The target is the bacterial autoinducer 2-degrading protein LsrG: MFVVIANIQVKPECVDAFRAACAENSRNSIQEPGCLRFDVLQQHDDPTKFALFEIYRQPEDFAAHKETAHYAVWAEQAAAMQAGPRSSAKFRKLYPEDGQP

The starting binder is a nanobody, numbered sequentially along its chain: QVQLQESGGGLVQPGGSLRLSCAASGSISSIYVIGWYRQVPGKERELVATIVRNGDTYFADSARGRFTISRGNAKNTVYLQMNNLKPEDTAVYYCWSRESADDFESTWGQGTQVTVSS

Co-folded model of the target and the binder:
Amino acid sequence: MFVVIANIQVKPECVDAFRAACAENSRNSIQEPGCLRFDVLQQHDDPTKFALFEIYRQPEDFAAHKETAHYAVWAEQAAAMQAGPRSSAKFRKLYPEDGQP
Amino acid sequence: QVQLQESGGGLVQPGGSLRLSCAASGSISSIYVIGWYRQVPGKERELVATIVRNGDTYFADSARGRFTISRGNAKNTVYLQMNNLKPEDTAVYYCWSRESADDFESTWGQGTQVTVSS
Repeated sequence: MFVVIANIQVKPECVDAFRAACAENSRNSIQEPGCLRFDVLQQHDDPTKFALFEIYRQPEDFAAHKETAHYAVWAEQAAAMQAGPRSSAKFRKLYPEDGQP
Repeated sequence: QVQLQESGGGLVQPGGSLRLSCAASGSISSIYVIGWYRQVPGKERELVATIVRNGDTYFADSARGRFTISRGNAKNTVYLQMNNLKPEDTAVYYCWSRESADDFESTWGQGTQVTVSS
């Protein structure tokens, strides 16, 4: 499994709009055949900070995700709402073993 | 650097149709995504429609079912077909593009006015 974790801080005035944009992106992303999980997380003590926790079958499925229209729309919206550069990292899932979240 | 030029705007009666064109100066096959935003003066611009290089499309709720978006490969142009136009569709329509999925710099056209009025 191929995991992507993205950390995004948004402008305070954009929090509600960013949640809506992420909800739409997550709803569409989980329908992709190669996307196994797409969690949108808001930091408990800072509502401007979000994390995306994404699981794909293979690295190629993450590349396919970035070729979707729903990702392209989200990426433009996110760029307008970000308070600074976002970060992301890619991981190989080690545990729990396959078949568990 | 890609340059975008919109055309096809104008005055139309409610219920009418218009087709907007966005001509790109560079190869359209090298452009990740092209789409349309619109803006009413004093308001934030809003998404209308997009098309990704693989042909996948997305429409805002206000456009879904009335508008279609397509690419003319031979003319290096993206078209927005707008049907059943309503006064609420009155705005300046901007073409925009992004050359790469990882590039956060967008290119914008200068805009074309669409006015829906009796």

All structures and binding effects described here are predicted by computation, not measured in the laboratory.

The first mutant combines Y32S and D102L. In the starting nanobody, the initial parent, Tyr32 of CDR1 hydrogen-bonds to the backbone of target Lys66 and rests against Lys66, Glu67 and Ala72, while Asp102 of CDR3 forms a salt bridge with the same lysine. Predicted engagement with the target fades. No reliable pose emerges, perhaps because both replacements remove partners of Lys66.

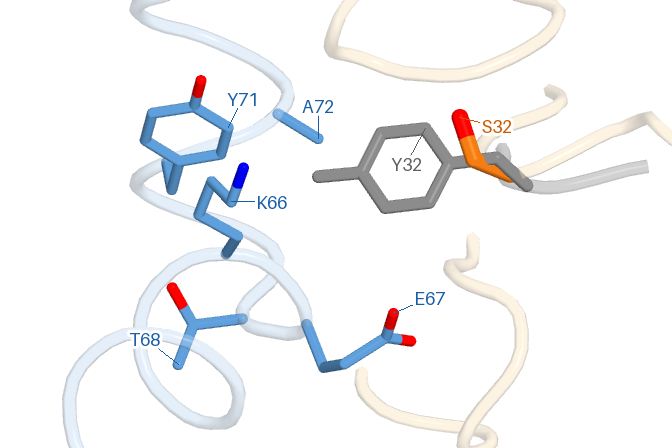
Y32S laid onto the parent's pose near target Lys66, Glu67 and Ala72, with the old side chain gray, the new one orange and target residues blue. Throughout, dashed lines are the polar contacts of just the one model drawn; the text follows the consensus of the predictions, so the two can differ.

Y32I is next paired with Y58L. The binder's Tyr58, in CDR2, hydrogen-bonds to target Glu24 and lies against Glu24, Ala69, His70 and Val73. This mutant is predicted to bind less tightly than the parent. Its placement is uncertain, but the aliphatic side chains offer neither the flat rings nor the hydroxyls of the tyrosines, and either loss could matter.

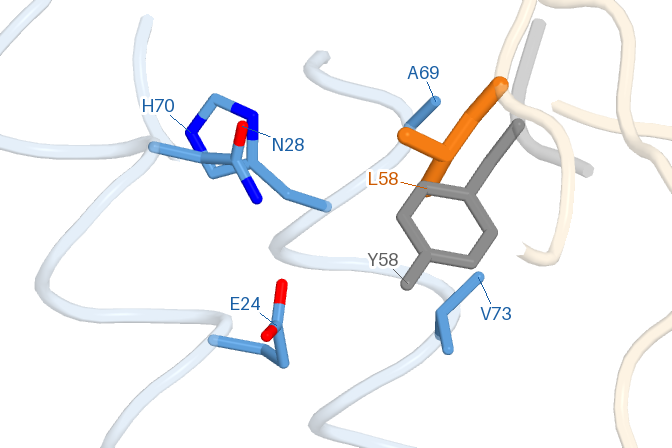
Y58L with target Glu24, Ala69, His70 and Val73.

Y58W and R98K alter that same CDR2 tyrosine and a CDR3 arginine that lies against target Glu76 and forms a salt bridge with it. The mutant is expected to bind far more avidly, and it becomes the parent. Trp58 keeps the Glu24 hydrogen bond and the Val73 contact, and Lys98 keeps the salt bridge. Glu76 exchanges a hydrogen bond from binder Ser106 for one from framework Tyr37, while binder Tyr32 leaves Glu67. A broader ring and a slimmer cation may seat the target helix better, although their contributions cannot be separated.

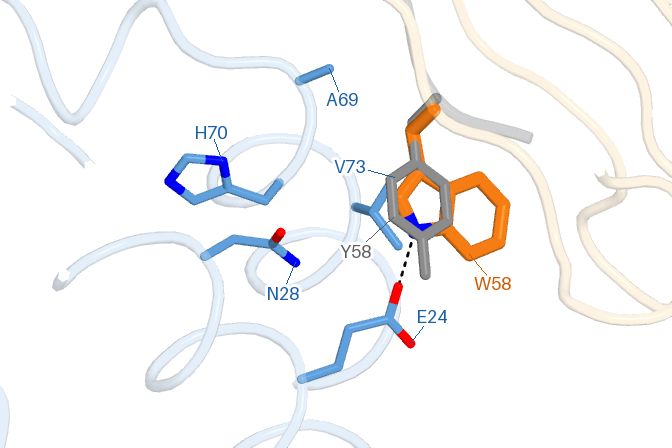
Y58W with target Glu24, Ala69, His70 and Val73.

Y32E and N54R replace binder residues that hydrogen-bond to the target backbone, Tyr32 at Lys66 and Asn54 of CDR2 at Glu67. Modelled engagement remains steady, and the parent is retained. Glu32 only grazes the target, but Arg54 preserves the backbone bond and lies along Glu67 and Thr68. Binder Arg53 loses its salt bridge to Glu67, while CDR3 reaches target Tyr71 and Ala72. These gains may offset the losses, so Tyr32 appears dispensable in at least this setting.

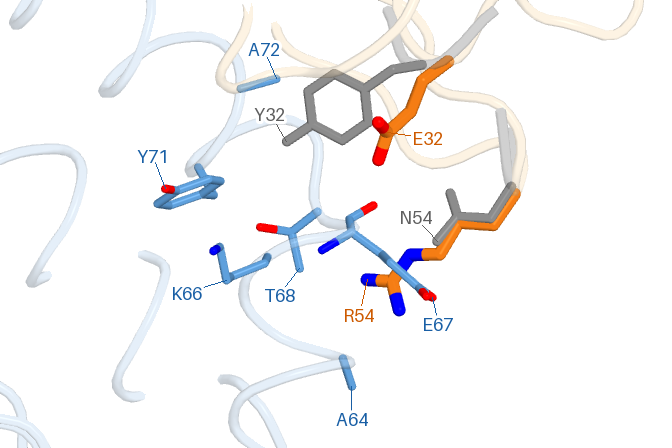
Y32E and N54R with target Lys66, Glu67, Thr68, Tyr71 and Ala72.

The pair T50F and A101N changes a CDR2 threonine touching target Val73 and a CDR3 alanine with no stable contact. The mutant is predicted to bind more tightly, and both replacements are carried forward. Phe50 spans target Ala69, Ala72 and Val73, and Asn101 meets Lys66 and hydrogen-bonds to Glu67. Binder Tyr32 regains Glu67 and Phe104 reaches target Arg86, while binder Val33, Leu47 and Val52 give up contacts. The small nonpolar side chains of this helix plausibly leave room for a ring to lie across them, though the new polar contact may also help.

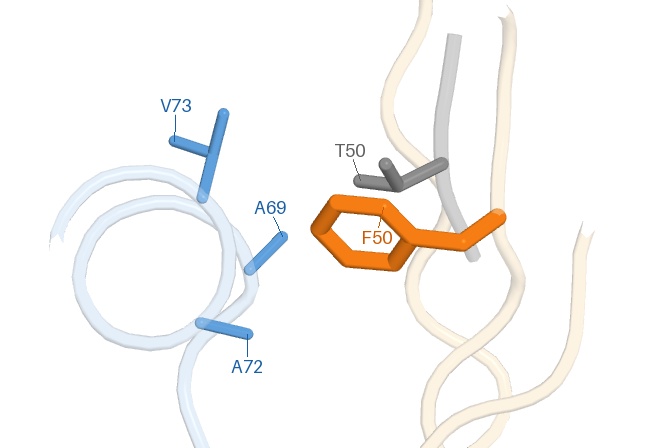
T50F with target Ala69, Ala72 and Val73.

F50T and K98A take away that ring and the binder lysine paired with target Glu76. This mutant is expected to bind far less avidly than the parent. It cannot be placed with confidence, and the probable cause is the loss of nonpolar cover, charge pairing or both.

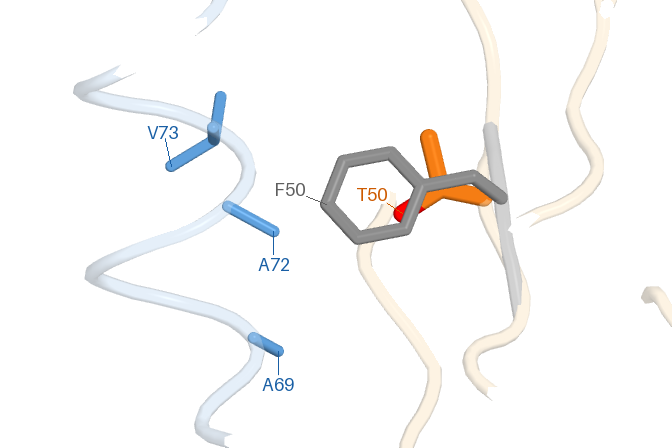
F50T laid onto the parent's pose, with target Ala69, Ala72 and Val73.

F50I and W58F alter the binder's aromatic residues around target Val73, which is now the main contact of Trp58. Computed engagement fades sharply. Ile50 retains Ala69 and Val73 but misses Ala72, and Phe58 touches Glu24, Ala69, His70 and Val73. Binder Val33, Leu47 and Asp56 recover contacts, but Tyr37 loses its bond to Glu76. The pattern resembles the starting interface, suggesting that the larger side chains support a better seating and that added contacts need not improve it.

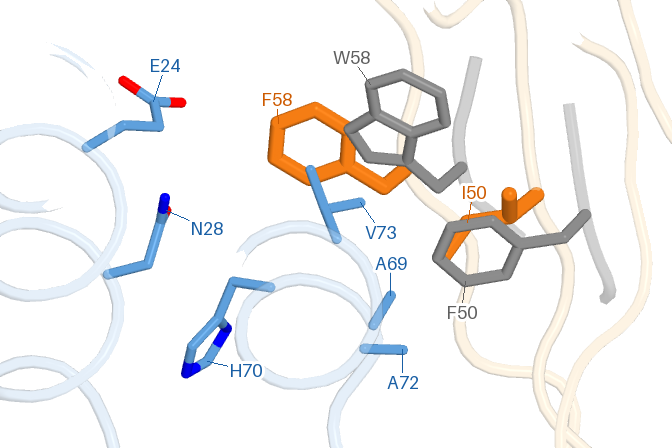
F50I and W58F with target Glu24, Ala69, His70, Ala72 and Val73.

D56N and N101D exchange acid and amide at two binder sites. Asp56 of CDR2 hardly reaches target Ala69, whereas Asn101 contacts Lys66 and Glu67. The mutant is predicted to bind less tightly than the parent. Asn56 bonds to the Glu67 backbone and Asp101 forms a salt bridge with Lys66, but the new carboxylate also sits close to that of Glu67. This repulsion may outweigh the gains, as may the loss of binder Tyr32's contact with Glu67 and Val52's with Ala69.

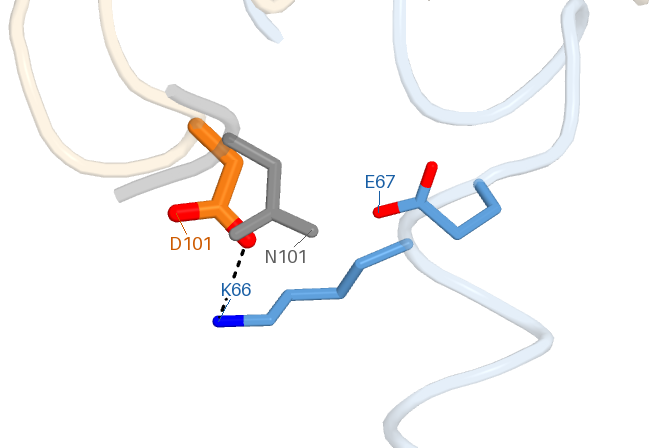
N101D with target Lys66 and Glu67.

N54H and W58I both fall in CDR2, where Asn54 bonds to the backbone of target Glu67 and Trp58 covers Val73. The mutant is expected to bind far less avidly. No dependable pose is available, but isoleucine is a poor substitute for a broad indole, and histidine may not reproduce the asparagine's bond.

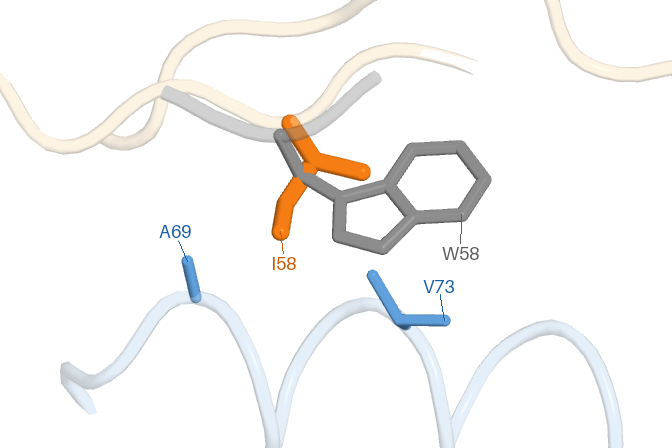
W58I with target Ala69 and Val73.

Y32F and K98N remove the hydroxyl of the binder tyrosine bonded to the backbone of target Lys66, along with the charge facing Glu76. Predicted engagement falls steeply. The complex is too uncertain to read, although a short, neutral asparagine could not maintain the salt bridge, which may explain part of the decline.

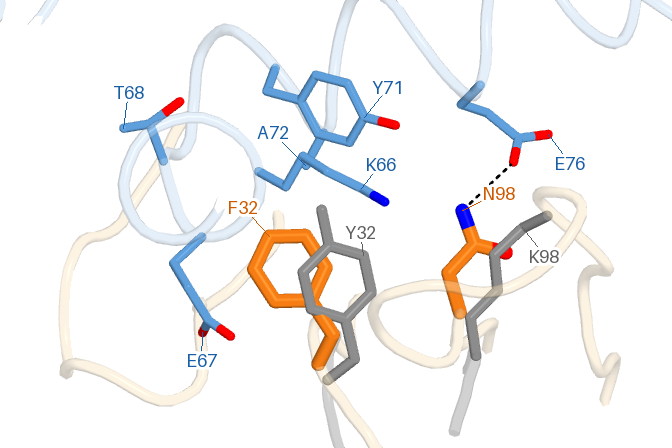
Y32F and K98N with target Lys66, Glu67, Ala72 and Glu76.

Y32F appears again with V33D, which alters a neighbouring CDR1 valine that only brushes target Ala72. This mutant is predicted to bind much less tightly than the parent. It also lacks a trustworthy pose. A carboxylate beside a nonpolar patch could be costly to bury, but the missing hydroxyl remains an alternative explanation.

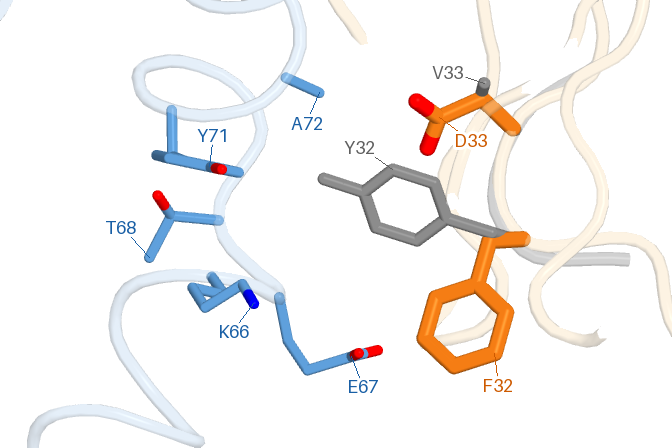
Y32F and V33D laid onto the parent's pose, with target Lys66, Glu67 and Ala72.

V52I and D102R change a CDR2 valine resting on target Ala69 and a CDR3 aspartate that, in this parent, only skirts Lys66. The mutant is expected to bind far less avidly. With no settled pose, the cause is conjectural: arginine may repel Lys66, or the enlarged β-branched side chain may fit poorly at position 52.

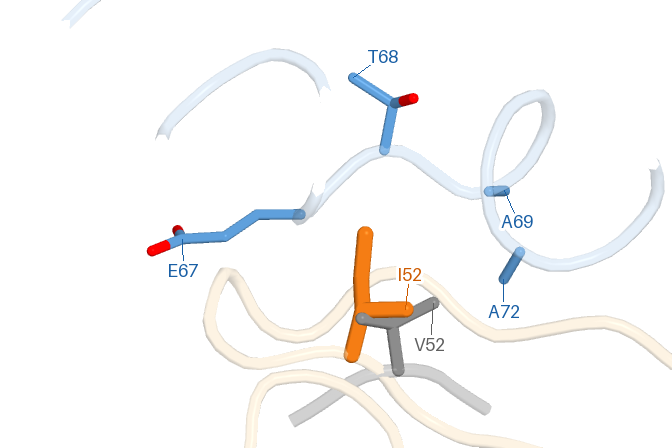
V52I with target Thr68, Ala69 and Ala72.

F50Y and W58F keep both binder positions aromatic, adding a hydroxyl to the ring over target Ala69, Ala72 and Val73 and shrinking the other ring on Val73. Modelled engagement weakens greatly. No convincing complex results. The hydroxyl may lack a partner on this nonpolar surface, but W58F also accompanied an earlier large decline and could be responsible.

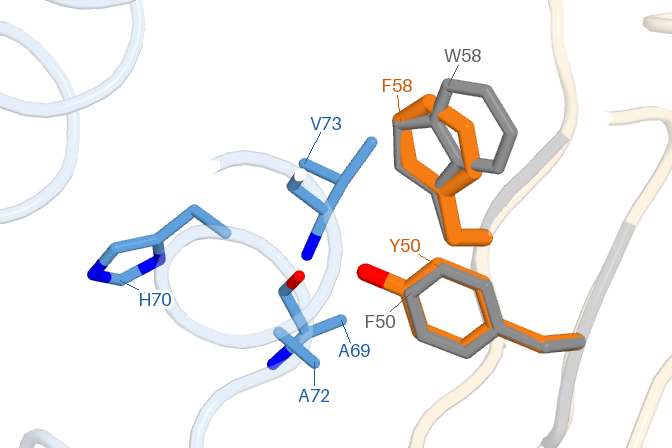
F50Y and W58F laid onto the parent's pose, with target Ala69, Ala72 and Val73.

Y32K and W96K substitute lysines for the binder's Tyr32, beside target Lys66, Glu67 and Ala72, and for Trp96 of CDR3, which lies against Glu76. The mutant is predicted to bind much less tightly than the parent. Its pose is unresolved. Although glutamates lie near both sites, flexible cations may be unable to replace the shape of the rings.

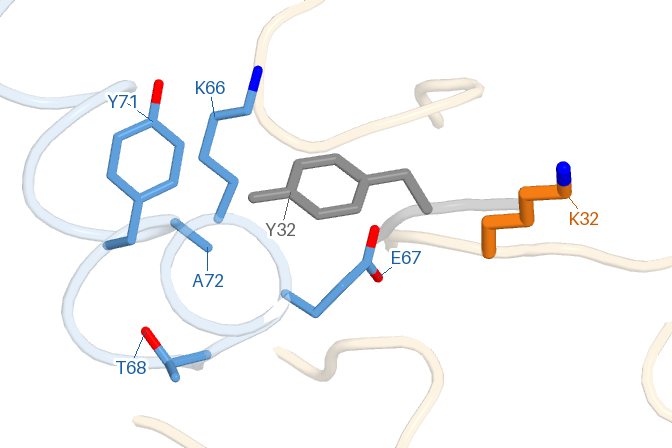
Y32K with target Lys66, Glu67 and Ala72.

V52L and S106R alter the binder valine on target Ala69 and a CDR3 serine at the fringe of Glu76. The mutant is expected to bind more avidly, and it becomes the parent. Leu52 touches Thr68 as well as Ala69, and Arg106 forms a salt bridge with Glu76, while binder Tyr32 slips off Ala72. Both replacements lengthen a side chain toward a suitable partner, and either could account for the gain.

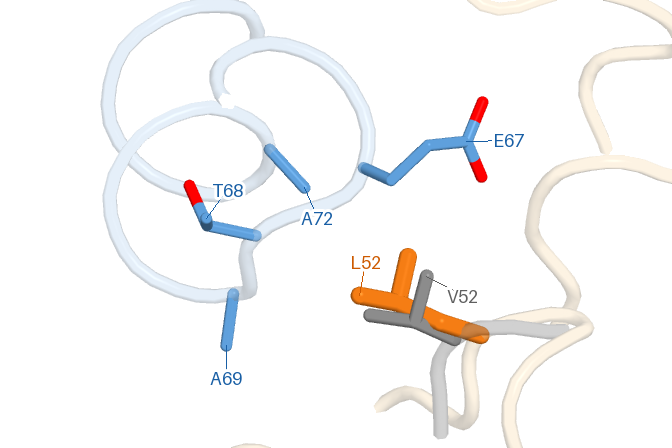
V52L with target Thr68 and Ala69.

F50T returns with N101P, removing the binder's ring over target Ala69, Ala72 and Val73 and its amide beside Lys66 and Glu67. Computed engagement fades markedly. Thr50 scarcely reaches Val73, and Pro101 keeps the Lys66 contact without the Glu67 hydrogen bond. Added contacts from binder Tyr32 and Leu47 apparently cannot make up for these losses.

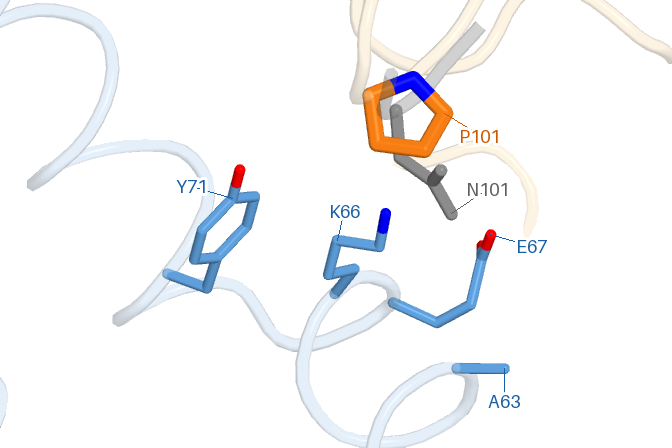
N101P with target Lys66 and Glu67.

R53Q and D102H replace charged binder residues. In this parent, Arg53 of CDR2 forms a salt bridge with target Glu67, as Asp102 does with Lys66. The mutant is predicted to bind much less tightly. Gln53 has no lasting contact, His102 barely meets Lys66, and binder Tyr32 loses Glu67. Complementary charges therefore seem important at this end of the site.

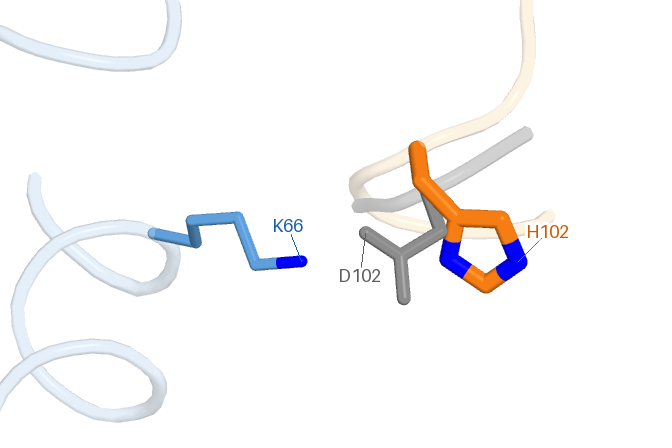
D102H with target Lys66.

N101P is then combined with F104E. Binder Asn101 contacts target Lys66 and Glu67, while Phe104 of CDR3 now has no consistent partner. The mutant is expected to bind about as well as the parent, which is kept. Pro101 again touches only Lys66, and Glu104 makes no stable contact. Unless F104E compensates in some unseen way, the Asn101 hydrogen bond is expendable, and the earlier decline with N101P probably arose mainly from F50T.

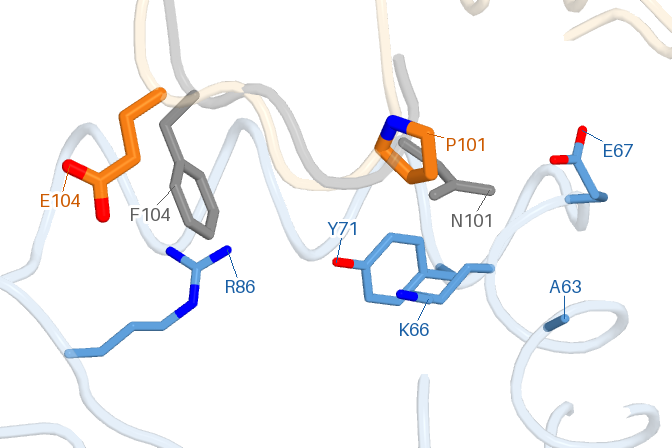
N101P and F104E with target Lys66, Glu67 and Arg86.

W58Y and K98R restore the binder's original residues opposite target Val73 and Glu76. Predicted engagement fades sharply. Tyr58 still touches Val73 and Arg98 still forms the salt bridge, but binder Tyr32 loses Glu67 and Phe50 loses Ala69. These modest changes do not fully explain so large an effect, although the reversal supports the value of Trp58 and Lys98 as a pair.

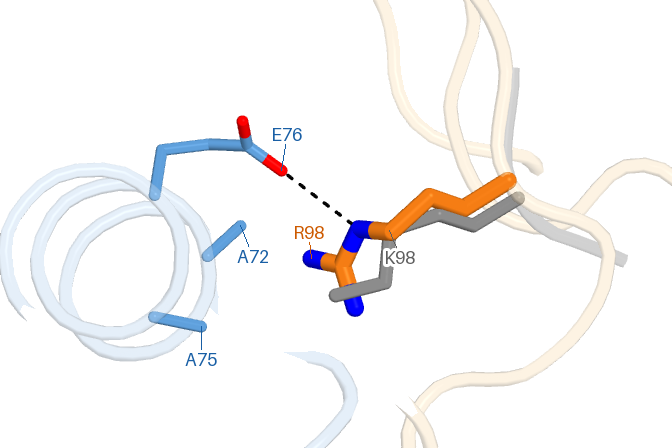
K98R with target Ala72, Ala75 and Glu76.

The best design overall carries T50F, V52L, Y58W, R98K, A101N and S106R. Its interface is modelled with confidence, and it is predicted to bind far better than the starting nanobody.

Its sequence is: QVQLQESGGGLVQPGGSLRLSCAASGSISSIYVIGWYRQVPGKERELVAFILRNGDTWFADSARGRFTISRGNAKNTVYLQMNNLKPEDTAVYYCWSKESNDDFERTWGQGTQVTVSS

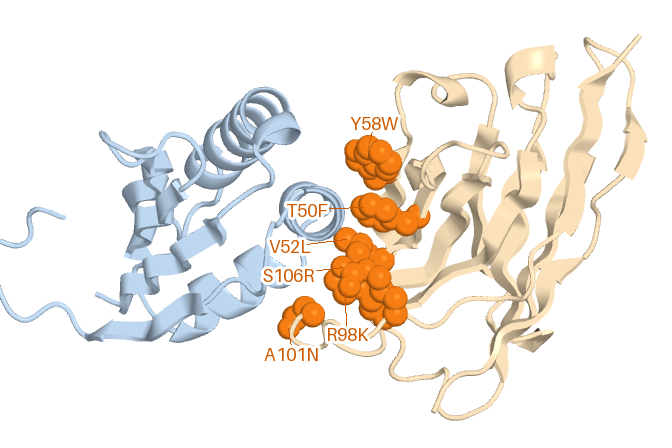
The final complex, with the target pale blue, the binder pale orange and side chains that differ from the start shown as orange spheres.

The predictions favor a binder that covers the nonpolar helical face of target Ala69, Ala72 and Val73 and matches the charges on either side. Phenylalanine at binder position 50 and tryptophan at 58 supply the cover, with leucine at 52 extending it to Thr68. Target Glu76 is best served by lysine at 98 and arginine at 106, supported by binder Tyr37, Leu47 and Trp96. At the other end, the favored arrangement keeps binder Arg53 opposite Glu67 and Asp102 opposite Lys66, with Tyr32 and Asn54 bonding to the target backbone. Positions 101 and 104 appear more tolerant, and a glutamate at 32 is accommodated alongside an arginine at 54.

Because every replacement was made in a pair, individual assignments remain inferences. Within that limit, the predictions weigh against smaller or more polar residues at binder positions 50 and 58, neutral residues at 53 and 98, loss of the acid at 102, and an acid at 101, where it would lie close to target Glu67.